# Designing a minibinder against group II intron maturase

The target is group II intron maturase from Actinomycetes, possibly a single domain: MAFDKNRKQVYTGFLPAVSPDKLTEMSRKLAAWRIHRRTNQTLSEIARWLNPVLRGWFNYFTVFYPSRVKPLCERIDRHLMRWAQWKYERFKRSDKKARQWLKAVRERAPRLFAHWELRY

The starting binder is: DEFVKAAKKHIKKVERQIKDAKKEIKELKKKLKKTKSKEKRADIINDLDAAEDGYELLTFFKKAFIKLLKLVLKIKDPKLKKKYAKKLKRMMQ

The two are predicted to dock like this:
């Protein structure tokens, strides 16, 4: 019992972390989907297929790699921002306007994407 | 001894993967400078994001793995030490 706190930390650190190859595969999977090109889909349609993958990733990252959660969330938002810039002419030349628009979407629909439920 | 030797070999493997990722980032940055097509540039930017994320994850994995190795080597209880050495050995796949 004296090690319950330390044992929990050791268990958390040793729970099956993915291999280095798997980590890089997860990074490349997001890029491979080419979300920015999927302008014939709505955000809801993108969220529908993306959310199950995001939930699986965050279940691992919050336990094993908590410091990587914020960068991953920010990266997903960059892909969505690029999608908005490709879909809507008014955003094509302004990262700022696209980012502000996406922030407004998140405020109106905070559960649309799984990662928007996290604080980052 | 054999466990430590395997762990050092694994660290060396991860260091090679980090070096390869850094080289890929450099190559993608060169490609981006030479590419004018907006559509192709967007693809390269996403690939660069992936390579940079992979580099950061590998670097974090190396640090975490080294930390875990040091913790396992400090465990005094031989049964517990053996248990966590076995778990760490599985990460060396």
């Amino acid at each position: 019992m004296a090690f319950d706190k330390n044992r929990k930390q050791v268990y958390t650190g040793f729970l099956p972390a993915v291999s280095p190859d798997k980590l890089t595969e997860m990074s490349r999977k997001l890029a491979a989907w080419r979300i920015h090109r999927r302008t014939n889909q709505t955000l809801s349609e993108i969220a529908r297929w993306l959310n199950p993958v995001l939930r699986g990733w965050f279940n691992y990252f919050t336990v094993f790699y908590p410091s990587r959660v914020k960068p991953l969330c920010e990266r997903i938002d960059r892909h969505l921002m690029r999608w908005a810039q490709w879909k809507y002419e008014r955003f094509k030349r302004s990262d700022k306007k696209a980012r502000q628009w996406l922030k407004a979407v998140r405020e109106r629909a905070p559960r649309l994407f799984a990662h928007w439920e996290l604080r980052y | 001894d054999e466990f430590v030797k395997a762990a050092k070999k694994h660290i060396k493997k991860v260091e090679r993967q980090i070096k390869d990722a850094k080289k890929e980032i450099k190559e993608l940055k060169k490609k981006l400078k030479k590419t004018k097509s907006k559509e192709k540039r967007a693809d390269i930017i996403n690939d660069l994001d992936a390579a940079e994320d992979g580099y950061e994850l590998l670097t974090f994995f190396k640090k975490a793995f080294i930390k875990l190795l040091k913790l396992v080597l400090k465990i005094k209880d031989p049964k517990l030490k053996k248990k966590y050495a076995k778990k760490l050995k599985r990460m060396m796949q």

All structures and binding changes here are computed predictions, not laboratory measurements.

## Helices 1 and 2 and their polar partners

The first variant is D43N/L57F. On binder helix 2, D43 lies against target R34, hydrogen-bonds to H36 and forms a salt bridge with R37, while binder L57 touches target L23 and R68. Relative to the starting design, the pair makes the predicted interaction far weaker. No reliable bound arrangement emerges, and neither change can be blamed alone. The starting sequence remains the working design.

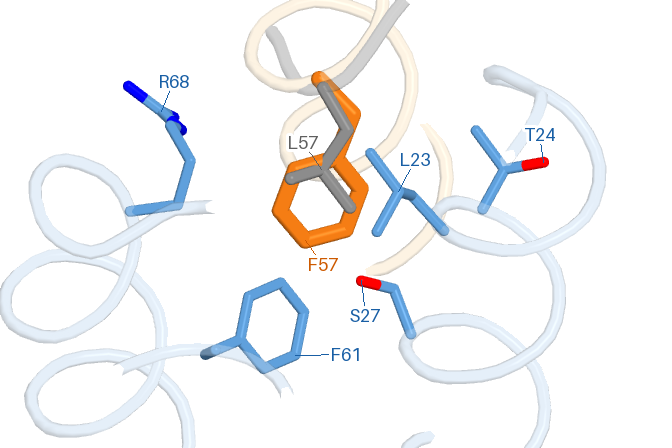
L57F beside target L23, F61 and R68, with the old side chain gray, the new one orange and target residues blue. These views use one predicted model apiece and draw its polar contacts as dashes; the text goes by what most predictions agree on, which may be fewer bonds.

Next, K38L/D43W replaces the same aspartate and a helix 2 lysine that rests on target W86. Predicted binding is impaired, and both changes are dropped. Binder L38 only grazes target W86 and K92. Binder W43 lies against target R34, H36 and R37, but its bulk probably cannot replace the lost polar bonds.

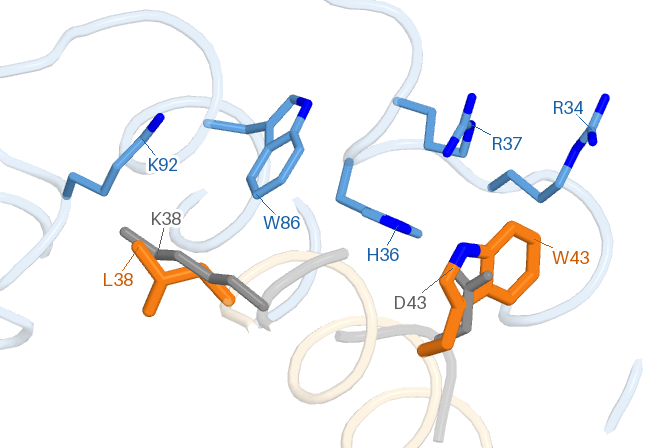
K38L/D43W with target R34, H36, R37, W86 and K92.

Q17E/A50L alters a helix 1 glutamine that hydrogen-bonds to target D21 and a helix 2 alanine touching target R28. Carrying both, the binder is predicted to bind far worse than the working design, which stays. The variant cannot be placed reliably; repulsion from target D21 and crowding by the leucine are both plausible.

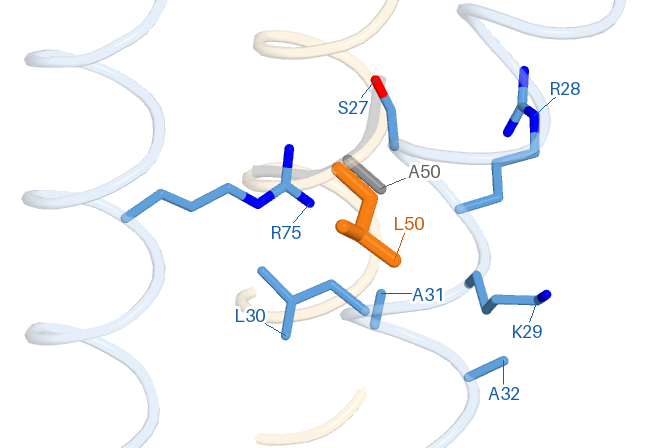
A50L overlaid on the earlier pose, near target S27, R28 and A31.

In N46G/D47S, the outgoing asparagine hydrogen-bonds to target H36 and R82 and touches H79, and the aspartate pairs with target R34. This variant's modelled binding falls far below the working design's, so it is discarded. There is no dependable complex to inspect, but losing a salt bridge or loosening the helix with glycine could contribute.

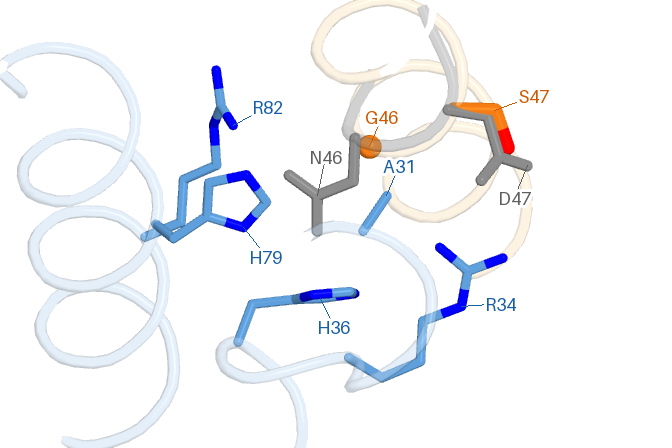
N46G/D47S overlaid on the earlier pose, near target R34, H36, H79 and R82.

D43L alone replaces the aspartate facing target R34, H36 and R37. Relative to the working design, it makes the predicted interaction far weaker, and D43 stays. The new contacts are uncertain, but leucine has a similar branched shape without the charge, suggesting that the carboxylate matters.

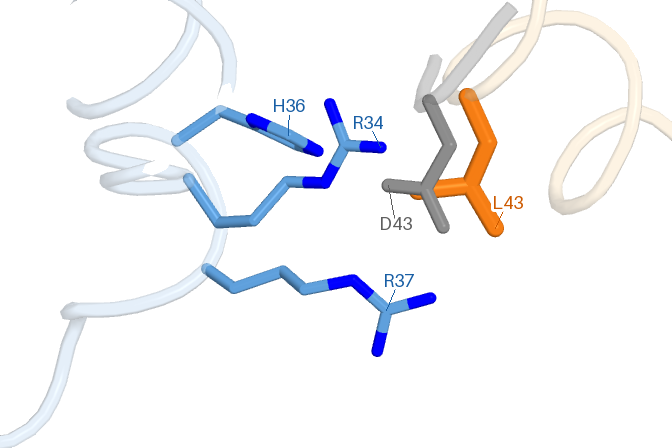
D43L overlaid on the earlier pose, near target R34, H36 and R37.

Q17I/A50L revisits the residues that meet target D21 and R28. Computed binding is greatly impaired, with no trustworthy placement, and the pair is dropped. Both variants containing A50L fare poorly, hinting at limited room there, although that change is never made alone.

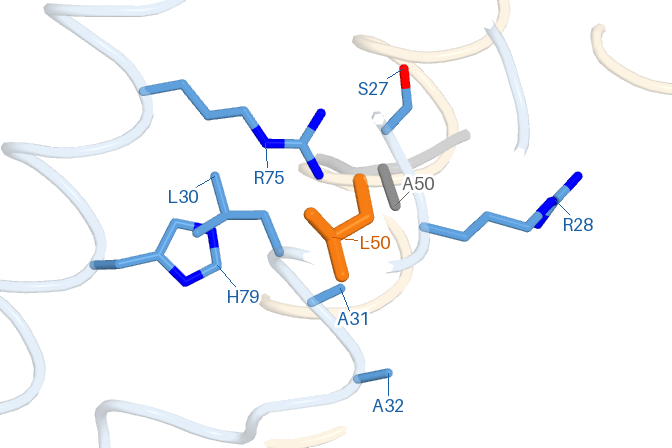
A50L overlaid on the earlier pose, near target R28, A31, R75 and H79.

N46S/F61H shortens the asparagine facing target H36, H79 and R82 and replaces a helix 2 phenylalanine lying against target P20 and L23. Carrying both, the binder improves in predicted binding and becomes the working design. Binder S46 only brushes the target, whereas binder H61 keeps the ring contacts and adds a hydrogen bond to target Y65. That bond may help, but this variant cannot separate the two changes.

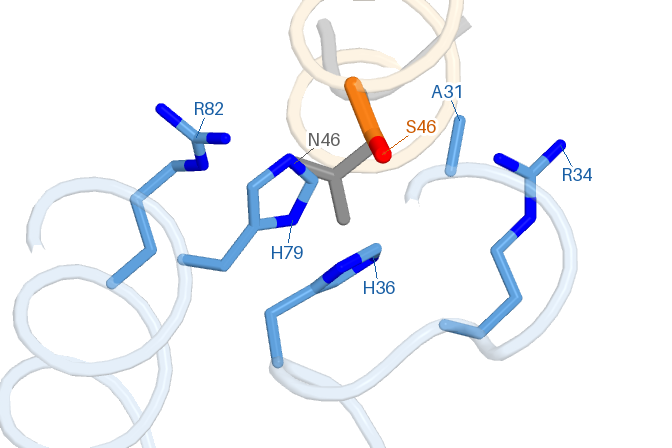
N46S with target A31, R34, H36, H79 and R82.

## Around target W86 and P20

K38R exchanges the binder lysine on target W86 for arginine. This variant's predicted binding parallels that of the working design, which is retained. The arginine touches target W86 and K92 and hydrogen-bonds to the backbone of Q85. Repulsion from target K92 may cancel the benefit.

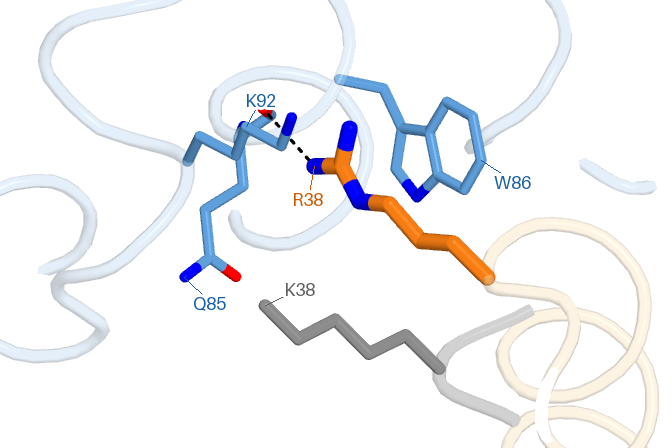
K38R with target Q85, W86 and K92.

A42S adds a hydroxyl to a helix 2 alanine nestled against target H36 and W86. It makes the modelled interaction neither stronger nor weaker, and is not kept. Serine preserves both contacts and hydrogen-bonds to target W86, perhaps only repaying the cost of shedding water.

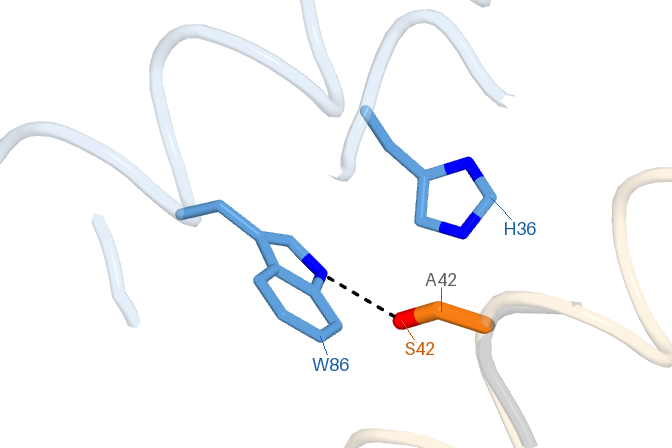
A42S with target H36 and W86.

H10G removes a helix 1 side chain that leans on target P20. Predicted binding is preserved. Glycine makes no lasting target contact, so the histidine seems to contribute little, though the working design keeps it.

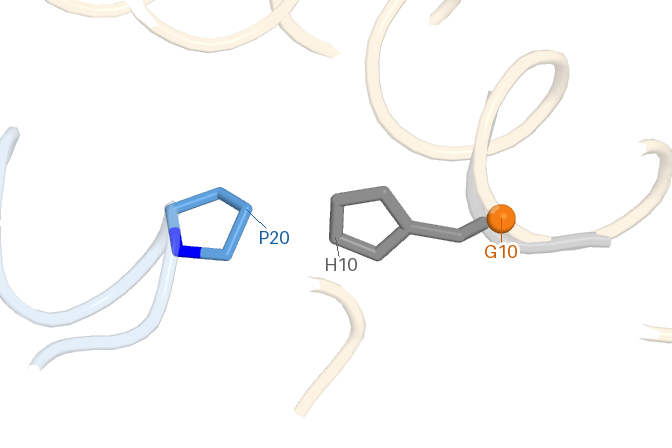
H10G with target P20.

## Along helices 2 and 3

G54D adds a side chain where the helix 2 backbone hydrogen-bonds to target S27. Carrying it, the binder is impaired in predicted binding, so glycine stays. The aspartate touches target T24, hydrogen-bonds to S27 and pairs with R28. However, binder D53 loses its bond to target S27, and binder L57 leaves target F61. The added bulk may disturb the neighboring fit.

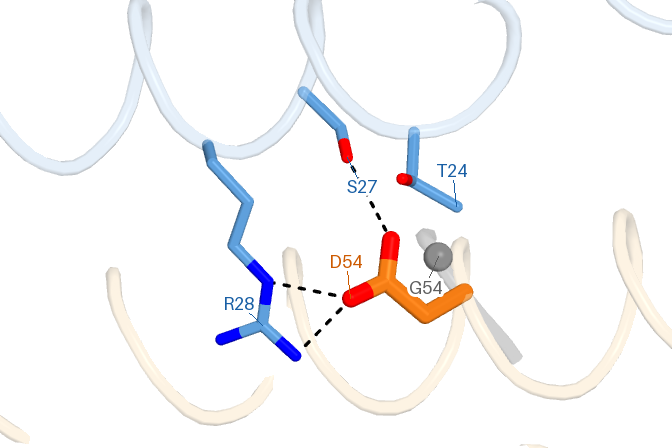
G54D with target T24, S27 and R28.

D47E/Y84V lengthens the acid paired with target R34 and shrinks a helix 3 tyrosine resting on target Y11. This variant's computed binding underperforms the working design, and it is set aside. The salt bridge survives, but binder V84 has no stable contact and binder D43 no longer lies against target R34. Either change could be responsible.

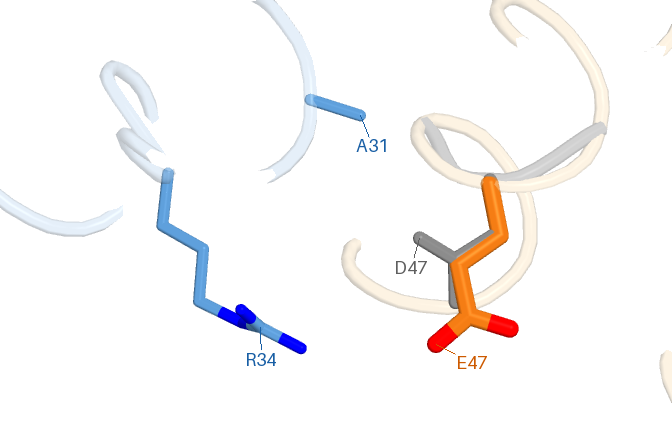
D47E with target A31 and R34.

K83I replaces a helix 3 lysine with no persistent target contact. It makes the predicted interaction neither stronger nor weaker, and is not carried forward. Isoleucine also finds no partner, probably because this position lies outside the interface.

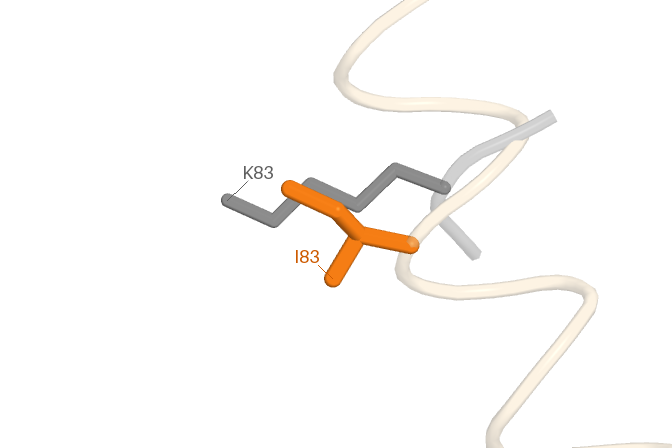
K83I with the old binder overlaid on the new pose and no target residue close enough to draw.

E39M/A42K changes two helix 2 residues touching target W86, with the alanine also meeting target H36. Modelled binding is impaired, and neither change is kept. Those contacts persist and methionine reaches target R37, but binder G54 and L57 lose contacts with target S27 and F61, respectively. Removing an acid and adding a base plausibly suits this arginine-rich surface poorly.

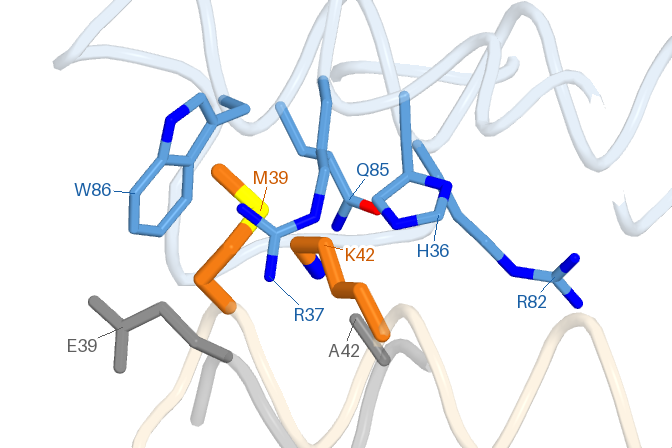
E39M/A42K with target H36, R37, R82 and W86.

## The middle of helix 2

D53L replaces an aspartate that hydrogen-bonds to target S27 and forms salt bridges with R68 and R75. Carrying it, the binder improves in predicted binding and becomes the working design. Leucine lies against target S27, L72 and R75, while binder E52 picks up a salt bridge to target R75. Nonpolar contact with a leucine and an arginine's hydrocarbon stem may be worth more here than the original charge pairs.

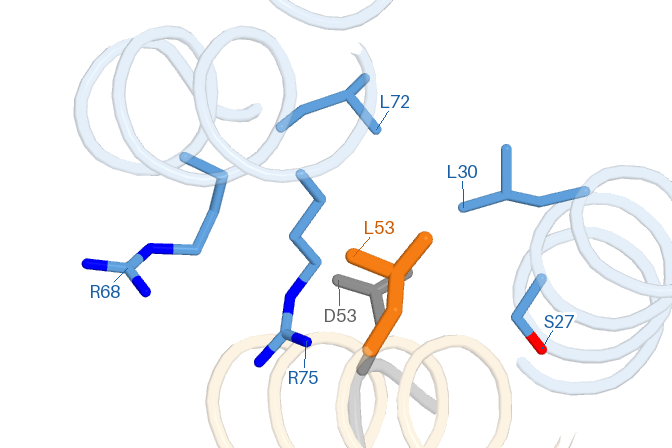
D53L with target S27, R68, L72 and R75.

S46N restores asparagine where serine lightly touches target L30, A31, R34, H36 and H79. This variant's predicted binding outperforms the working design, which it replaces. Asparagine rests on target H36 and hydrogen-bonds to the backbone of A31, probably benefiting from its longer reach. This suggests that F61H drove the earlier paired gain, although D53L has since altered the surroundings.

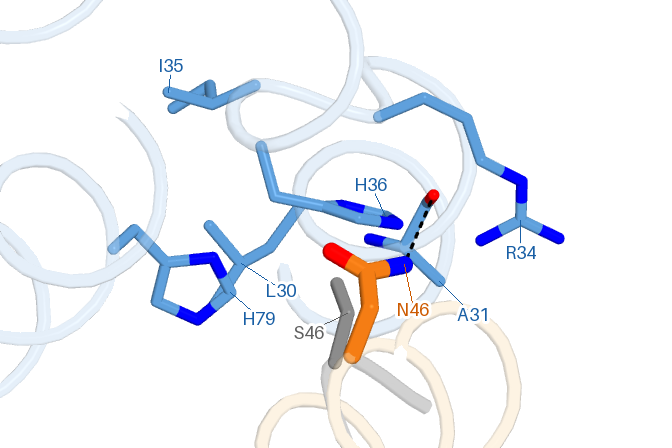
S46N with target A31, R34, H36 and H79.

## The flanking helices

Q17M/K87I replaces the helix 1 glutamine bonded to target D21 and a helix 3 lysine that now lacks a steady partner. Relative to the working design, the pair makes the predicted interaction stronger, and both changes are kept. Binder M17 lies against target P20 and D21, and binder I87 meets target F64. Added nonpolar contact at either site could explain the gain.

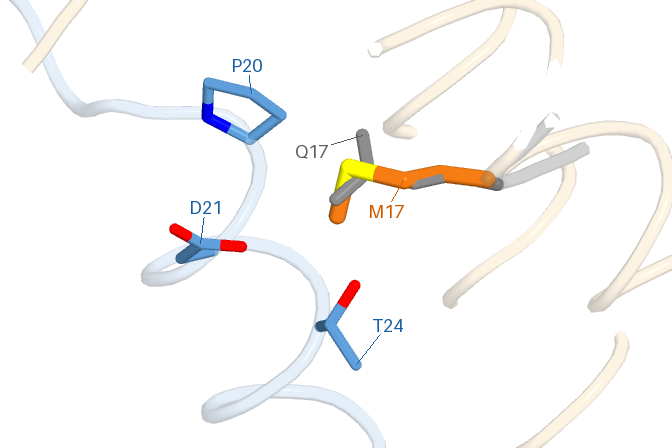
Q17M with target P20, D21 and T24.

## The whole interface

The best design carries Q17M/D53L/F61H/K87I and is predicted to bind far better than the start, with a confidently modelled interface.

Its sequence is: DEFVKAAKKHIKKVERMIKDAKKEIKELKKKLKKTKSKEKRADIINDLDAAELGYELLTFHKKAFIKLLKLVLKIKDPKLKKKYAKILKRMMQ

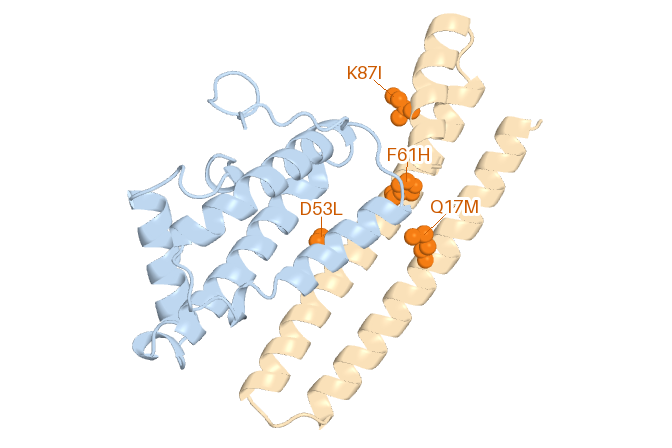
The final complex, with the target pale blue, the binder pale orange and side chains that differ from the start as orange spheres.

The predictions favor an interface carried mainly by helix 2, with acids facing the target's arginines. Binder D43, bonded to target H36 and R37, has the clearest support. Binder D47 pairs with target R34 and binder D49 with target R75 and R78, though neither is tested alone. Among these acids, position 46 does better with asparagine than serine once D53L is present.

Farther along, the predictions favor leucine at binder position 53, against target L72 and R75. Binder L57, L58 and F60 extend the nonpolar face, and binder H61 combines ring contacts with a hydrogen bond to target Y65. On the flanking helices, nonpolar side chains at 17 and 87 are favored as a pair.

The predictions argue against removing the acid at binder position 43 or placing aspartate at 54, and less certainly against bulk at 50 or a more positive charge around 39 and 42. An extra hydrogen bond or salt bridge does not by itself improve predicted binding; it appears to help only when the surrounding fit holds.